Designing a nanobody against the curli assembly protein CsgC

Target, CsgC from Enterobacteriaceae: MPGLILAAMVIGTLSFDAKREGDQVTVIPMVTLPVECQCDVSMETERQGASGSSRSRQKSVLVIQARRPQALATLILTPSPGDNVVVTVHVSDGRNIDLTETWTLDPQKT

Starting nanobody, numbered sequentially along the chain: QVQLVESGGGLVQPGGSLRLSCVDSRSSFDYFQMNWYRQAPGKERELVAALISDGDTVYADSVKGRFTISRDNAKNTVYLQMRDLKPEDTAVYYCNLLIFDSDGSNPWGQGTQVTVSS

Backbone model:
């Protein structure tokens, strides 16, 4: 128990908030870090559907404040029925911080 | 497509001032972090200033006390007020408001050139 709590405080957390409004899905990667970081943040979006596939990658340096939840981006998707979308976010300072998480749009729930 | 338009750059003498502008044509989104970056020839793009959604500001050490980031909601515009400009501030300046289009892209704009010449 104590060792697990300390590890979570050192590493931080990365998660996604997602909301559908009509034909639009908004995906917001959320991070909480134990320390302030000028971090490298990369975001990769892959879409596969009936009309083909696409892949996009963006990298930026962001300021992430310590010990408060912070949105890294707003991704606004307009998927066609049946599309599969995978979003991968990586947050790193090149040292102790190295977080990766993936969000997937389930094509059967559109 | 996301389209941010940077403007306000120019040629200025050391010690001078410029105000850069960043206009977002999409206009209807709340932003979580509004950033200014710069890239000098042969160097990597670096973060210069950030305005976080709770109103806090963060600056690179090299510009603290000289640059001010701000927002005018009525004009849907983000500003970078630069004072006491130095030759090492010479770069192309970019804004990025962290809104990604439906294909997951948020491409960089053309930027605005700032040249500080003695």
């Amino acid at each position: 128990m104590p060792g697990l709590i300390l590890a979570a405080m050192v590493i931080g957390t990365l998660s996604f908030d997602a909301k559908r409004e009509g034909d639009q899905v908004t995906v917001i990667p959320m991070v909480t870090l134990p320390v302030e970081c000028q971090c490298d943040v990369s975001m990769e979006t892959e879409r596969q559907g009936a009309s083909g596939s696409s892949r996009s990658r963006q990298k930026s340096v962001l300021v992430i404040q310590a010990r408060r939840p912070q949105a890294l981006a707003t991704l606004i998707l307009t998927p066609s029925p049946g599309d599969n979308v995978v979003v991968t976010v990586h947050v790193s300072d090149g040292r102790n911080i190295d977080l990766t998480e993936t969000w997937t749009l389930d094509p059967q729930k559109t | 497509q996301v389209q941010l338009v940077e403007s306000g750059g120019g040629l200025v003498q050391p010690g001078g001032s410029l105000r850069l502008s960043c206009v977002d044509s999409r206009s209807s989104f709340d932003y979580f972090q509004m950033n200014w970056y710069r890239q000098a020839p042969g160097k990597e793009r670096e973060l210069v200033a950030a305005l976080i959604s709770d109103g806090d500001t963060v600056y690179a050490d090299s510009v603290k006390g000289r640059f001010t980031i701000s927002r005018d909601n009525a004009k849907n515009t983000v500003y970078l007020q630069m004072r006491d400009l130095k030759p090492e501030d010479t770069a192309v300046y970019y804004c990025n408001l962290l809104i990604f289009d439906s294909d997951g892209s948020n491409p960089w704009g053309q930027g605005t050139q700032v040249t500080v010449s003695s």

All structures here are predicted, and every outcome is computed from their interfaces rather than measured.

Candidate 1. How does the starting design, the first incumbent, respond to L98→I/P107→T in CDR3?

Result: The candidate ranks lower. In the incumbent, L98 rests against target L62 and shares a backbone hydrogen bond with target T74, while P107 only grazes target Q58. The variant cannot be placed reliably on the target, so its contacts are unknown and neither substitution can be singled out.

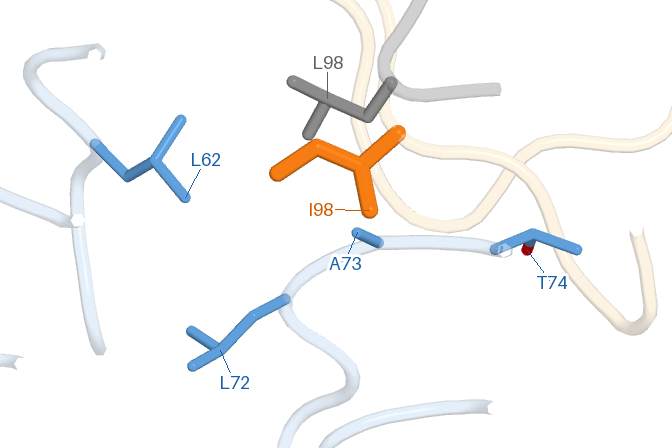
L98→I near target L62, L72, A73 and T74, with the variant laid onto the earlier pose, the old side chain gray, the new one orange and the target's residues blue. These views use one predicted model apiece and draw its polar contacts as dashes; the description keeps to bonds found in a majority of the models.

Candidate 2. What happens with D54→S/V58→Y/I99→G, which spans CDR2 and CDR3?

Result: It ranks lower, with no dependable binding geometry. Serine cannot keep the salt bridge from D54 to target R68, and tyrosine puts a large ring with a hydroxyl where V58 meets target V63. Glycine removes the side chain of I99, which brushes target T74 and I76, and makes the backbone more flexible. Any of these could contribute.

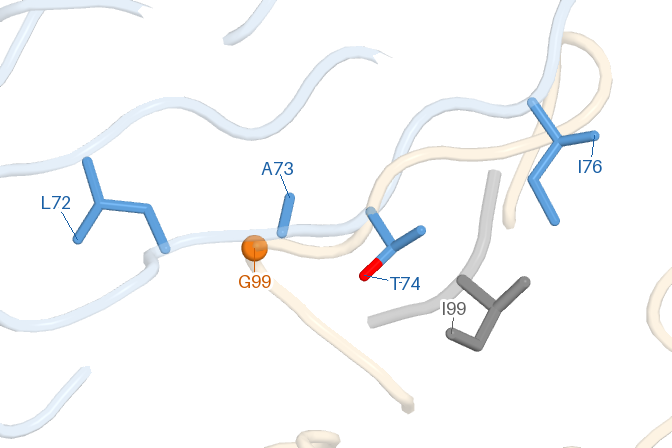
I99→G near target L72, A73, T74 and I76, with the variant laid onto the earlier pose.

Candidate 3. Where does F32→Y/L98→V/D101→G place against the incumbent?

Result: This combination also ranks lower, and its position on the target is uncertain. F32 in CDR1 lies against target I28 and A71, a nonpolar spot where an added hydroxyl may lack a partner. Valine shortens the side chain that reaches from position 98 to target L62. D101 has only slight contact with target L75 and I76, though glycine there could loosen CDR3.

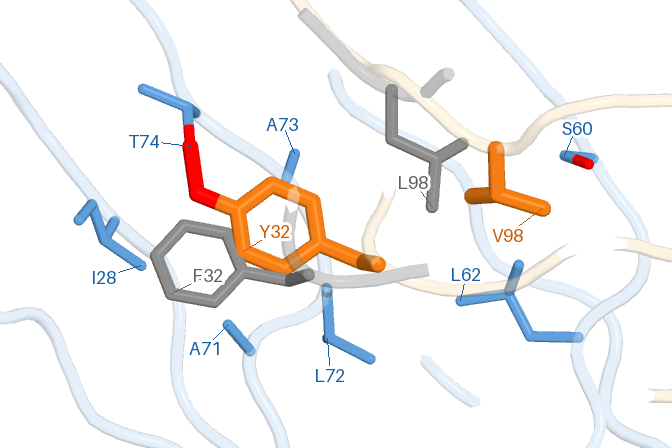
F32→Y and L98→V, with target residues including I28, L62, A71 and T74.

Candidate 4. What does L98→I do by itself?

Result: Alone, it ranks lower, again without a trustworthy pose. Leucine and isoleucine have the same size and are both hydrophobic, but isoleucine branches next to the backbone. That shape probably fits less well against target L62, or disturbs the backbone pairing with target T74. This substitution could account for candidate 1, leaving the effect of P107→T unknown.

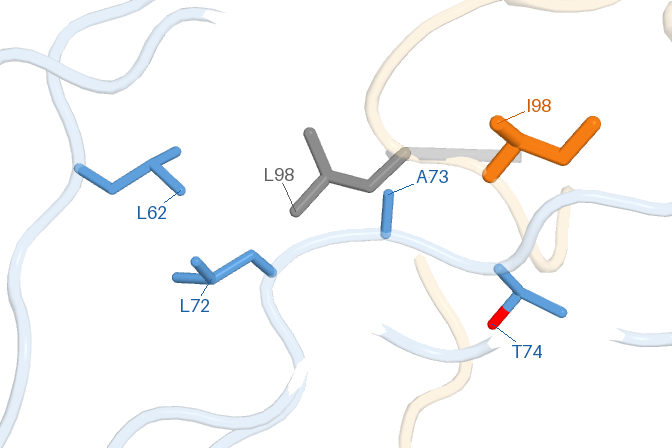
L98→I with target L62, L72, A73 and T74.

Candidate 5. How does CDR2 fare with I52→F/V58→F?

Result: The pair ranks higher and becomes the incumbent. I52 touches target Q65, whereas F52 spreads over target V63, Q65 and Q70. F58 keeps the contact that valine makes with target V63. The broad rings plausibly cover this patch more fully than the smaller aliphatic groups, although the gain cannot be divided between them.

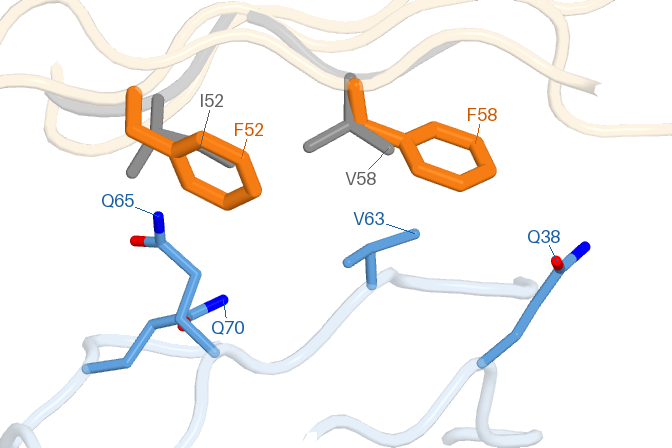
I52→F and V58→F with target Q38, V63, Q65 and Q70.

Candidate 6. What follows from F52→R/D54→N in the same loop?

Result: The design ranks far lower, and no convincing complex is predicted. It gives up both the F52 ring over target V63, Q65 and Q70 and the D54 salt bridge to target R68. Together the substitutions also make the loop more positive near that arginine, so repulsion may add to the loss.

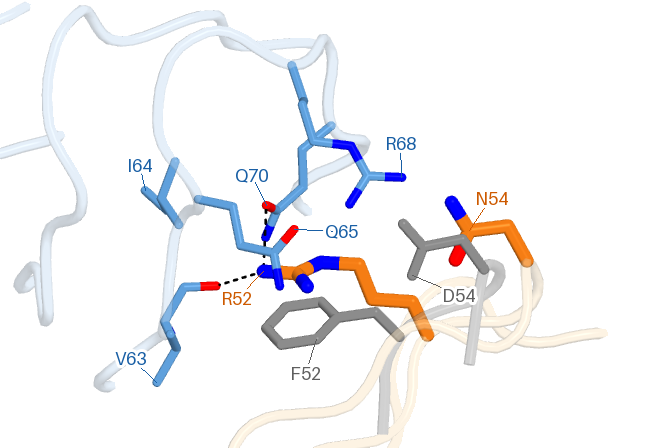
F52→R and D54→N with target V63, I64, Q65, R68 and Q70.

Candidate 7. How does F32→W/L98→K/S102→L compare?

Result: It ranks far lower, with its placement unresolved. Tryptophan adds bulk where F32 meets target I28 and A71, lysine brings a charge to the hydrophobic contact with target L62, and leucine replaces a serine that now sits against target T45. Given candidate 4, the lysine is a reasonable suspect, but it is not tested alone.

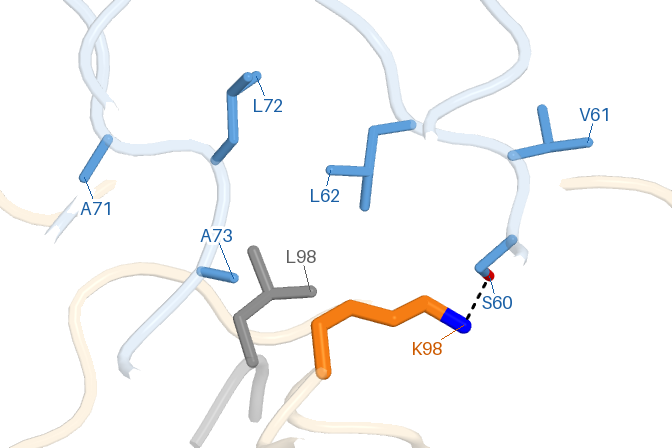
L98→K with target residues including S60, L62, L72 and A73.

Candidate 8. What is the effect of F52→S alone?

Result: The variant ranks far lower and has no reliable pose. Serine is too short and polar to replace a ring lying across target V63, Q65 and Q70. Since D54 is still present, the result suggests that charge pairing cannot make up for lost nonpolar coverage here.

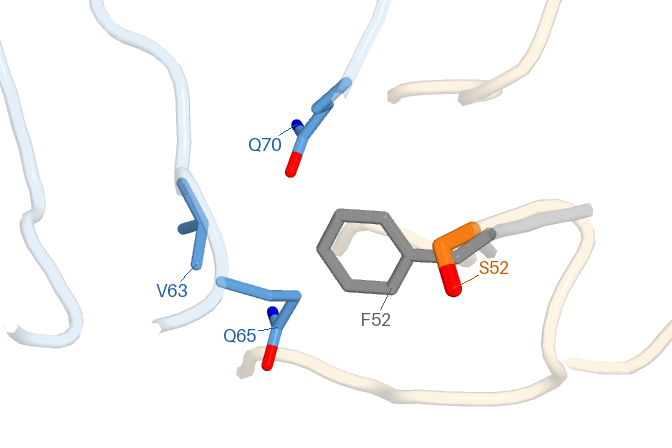
F52→S with target V63, Q65 and Q70.

Candidate 9. What comes of S102→V in CDR3?

Result: This one ranks higher and takes over as incumbent. Where serine touches target T45, valine touches both T45 and L77 and forms a backbone hydrogen bond with target I76. The starting design also has that bond, so it is regained here. Valine favors an extended backbone and offers a small hydrophobic surface, which probably steadies CDR3 alongside the target strand.

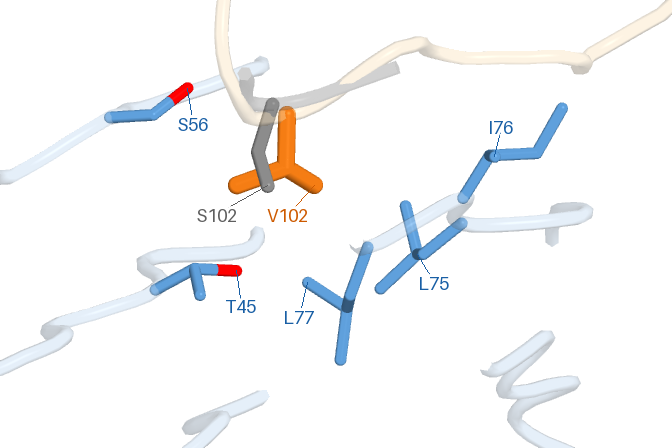
S102→V with target T45, S56, L75, I76 and L77.

Candidate 10. How does F29→V in CDR1 affect the standing?

Result: The ranking is essentially unchanged, and the incumbent stays. F29 touches target I76 in the starting design but has no persistent target contact in the incumbent, and neither does V29. A salt bridge appears elsewhere, between binder D103 and target R47, without any clear benefit. Position 29 seems to contribute little in this background.

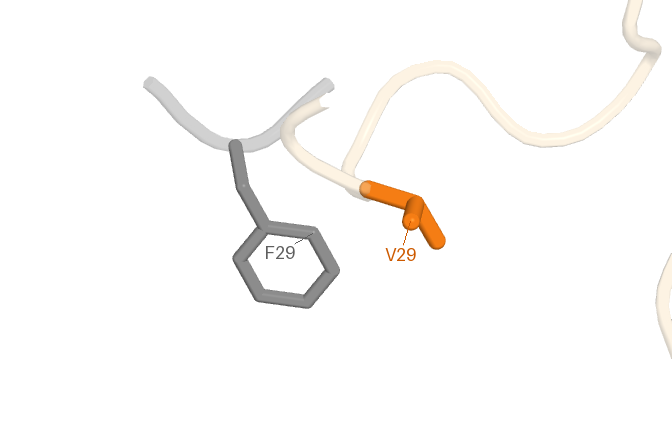
F29→V, with the old binder laid onto the new pose and no target residue close enough to be drawn.

Candidate 11. Where does F52→Y/F58→Y/L98→I land?

Result: It ranks far lower, and the prediction settles on no clear arrangement. Both phenylalanines rest on target V63, with F52 also reaching target Q65, and added hydroxyls could be costly to bury there. However, L98→I, at the contact with target L62 and T74, is already unfavorable alone, so this does not show that either tyrosine is harmful.

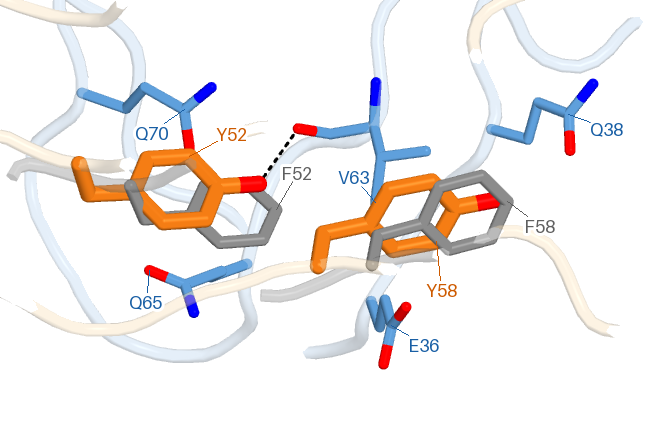
F52→Y and F58→Y with target E36, Q38, V63, Q65 and Q70.

Candidate 12. What happens when N35→D/D56→R/D103→Y alters all three CDRs?

Result: The candidate ranks far lower. D56 has a hydrogen bond to target Q65 and a salt bridge to target R68. R56 still touches Q65 and pairs with target E36, but it puts a positive charge near R68, while binder D54 picks up a hydrogen bond to Q65. Y103 trades a hydrogen bond to the backbone of target T78 for contact with target R47, L77, T78 and P79. D35, like the asparagine it replaces, only skims target L62.

Repulsion from R68, or an acid beside a hydrophobic patch, may outweigh these additions. New contacts do not guarantee a better design.

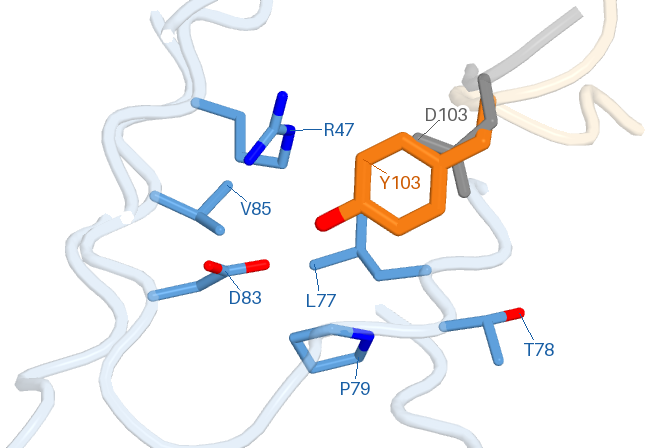
D103→Y with target residues including R47, L77, T78 and P79.

Candidate 13. How does the incumbent respond to F58→D?

Result: With this single substitution it ranks far lower and cannot be positioned with confidence. Valine and phenylalanine at position 58 both give target V63 a nonpolar partner. Aspartate offers a charged group that prefers water, which likely explains the drop, and nearby target E36 may repel it too.

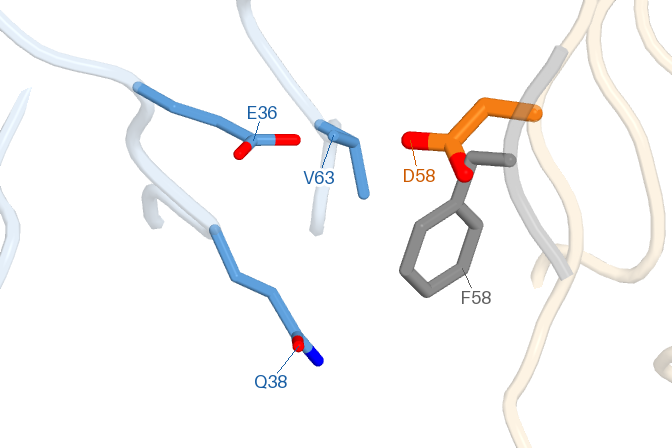
F58→D with target E36, Q38 and V63.

Candidate 14. What does I99→P do in CDR3?

Result: Proline ranks lower. I99 leans on target I76, whereas P99 meets target L72 in a shifted pose. Binder L98 loses its backbone hydrogen bond to target T74, and binder D56 loses its links to target Q65 and R68. Proline restricts the backbone and lacks an amide hydrogen, so it probably upsets the strand pairing, with effects reaching as far as CDR2.

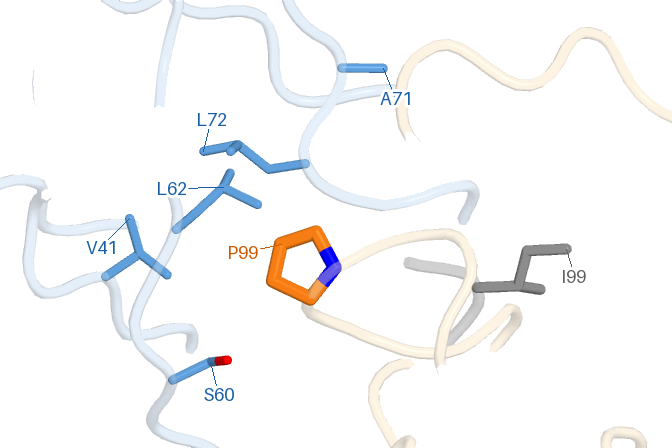
I99→P near target residues including L62, A71 and L72, with the old binder laid onto the new pose.

Candidate 15. How does F32→S/D56→E/F100→Y fare?

Result: The trio ranks higher and replaces the incumbent. S32 keeps the contact that F32 makes with target A71 and adds a hydrogen bond to its backbone. Y100 preserves the phenylalanine's contacts with target M43, Q58, A73 and L75, along with the backbone hydrogen bonds to target T74 and I76. E56 only brushes target Q65, giving up the aspartate's hydrogen bond there and its salt bridge to target R68.

The new bond from S32 may help, but no substitution is isolated and the contacts do not fully explain the gain. The D56 interactions are evidently dispensable in this combination.

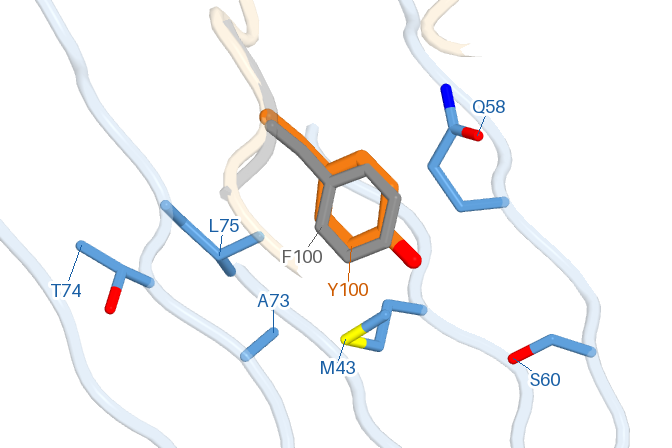
F100→Y with target M43, Q58, S60, A73, T74 and L75.

Candidate 16. What is the outcome of I99→G/D103→Y in CDR3?

Result: The pair ranks far lower. Glycine loses the contact between I99 and target I76, and Y103 grazes I76 where D103 grazes target T78. Binder L98 gains contact with target L72 but loses its backbone bond to target T74, while binder Y100 leaves target M43 and Q58 and now rests against T74. As with proline, replacing I99 coincides with weakened strand pairing, which points toward the glycine, although Y103 may share the responsibility.

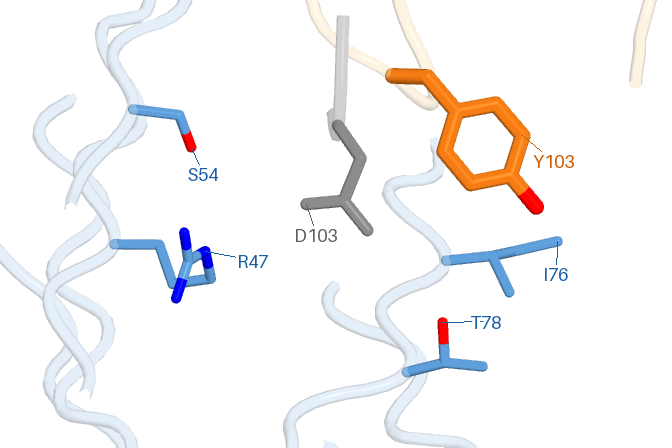
D103→Y with target R47, S54, I76 and T78.

The best design overall is candidate 15, which carries F32→S/I52→F/D56→E/V58→F/F100→Y/S102→V. It ranks far higher than the start, and its predicted interface is of moderate confidence.

Final nanobody: QVQLVESGGGLVQPGGSLRLSCVDSRSSFDYSQMNWYRQAPGKERELVAALFSDGETFYADSVKGRFTISRDNAKNTVYLQMRDLKPEDTAVYYCNLLIYDVDGSNPWGQGTQVTVSS

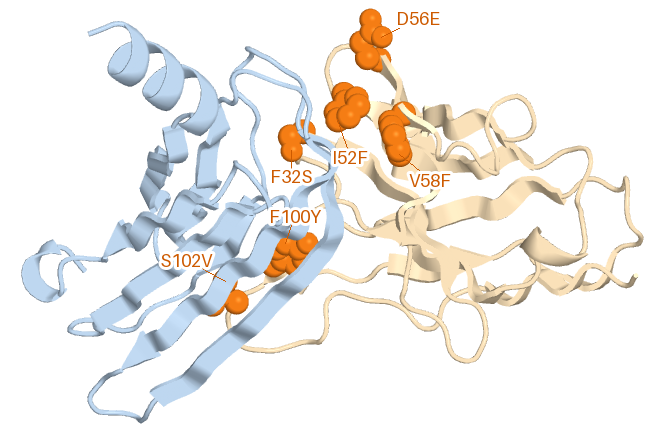
The whole final complex, with the target pale blue, the binder pale orange and the side chains that differ from the start as orange spheres.

Against CsgC, the predictions favor a CDR3 that pairs backbone to backbone with target T74 and I76. Along it they favor leucine at binder position 98 against target L62, isoleucine at 99 against target I76, an aromatic ring at 100 among target M43, Q58, A73 and L75, and valine at 102 against target T45, L75 and L77.

In CDR2 they favor phenylalanines at 52 and 58 over target V63. The best design also keeps an acid at 54 facing target R68, though that residue is never varied alone. Binder S32, Q33 and framework Y37 supply hydrogen bonds to the target backbone at A71, V63 and V61, respectively, while position 29 appears tolerant.

The predictions most clearly disfavor isoleucine at 98, proline at 99, serine at 52 and aspartate at 58. On the weaker evidence of combined substitutions, they also argue against valine or lysine at 98, glycine at 99, tyrosine at 103 and positive charge near target R68.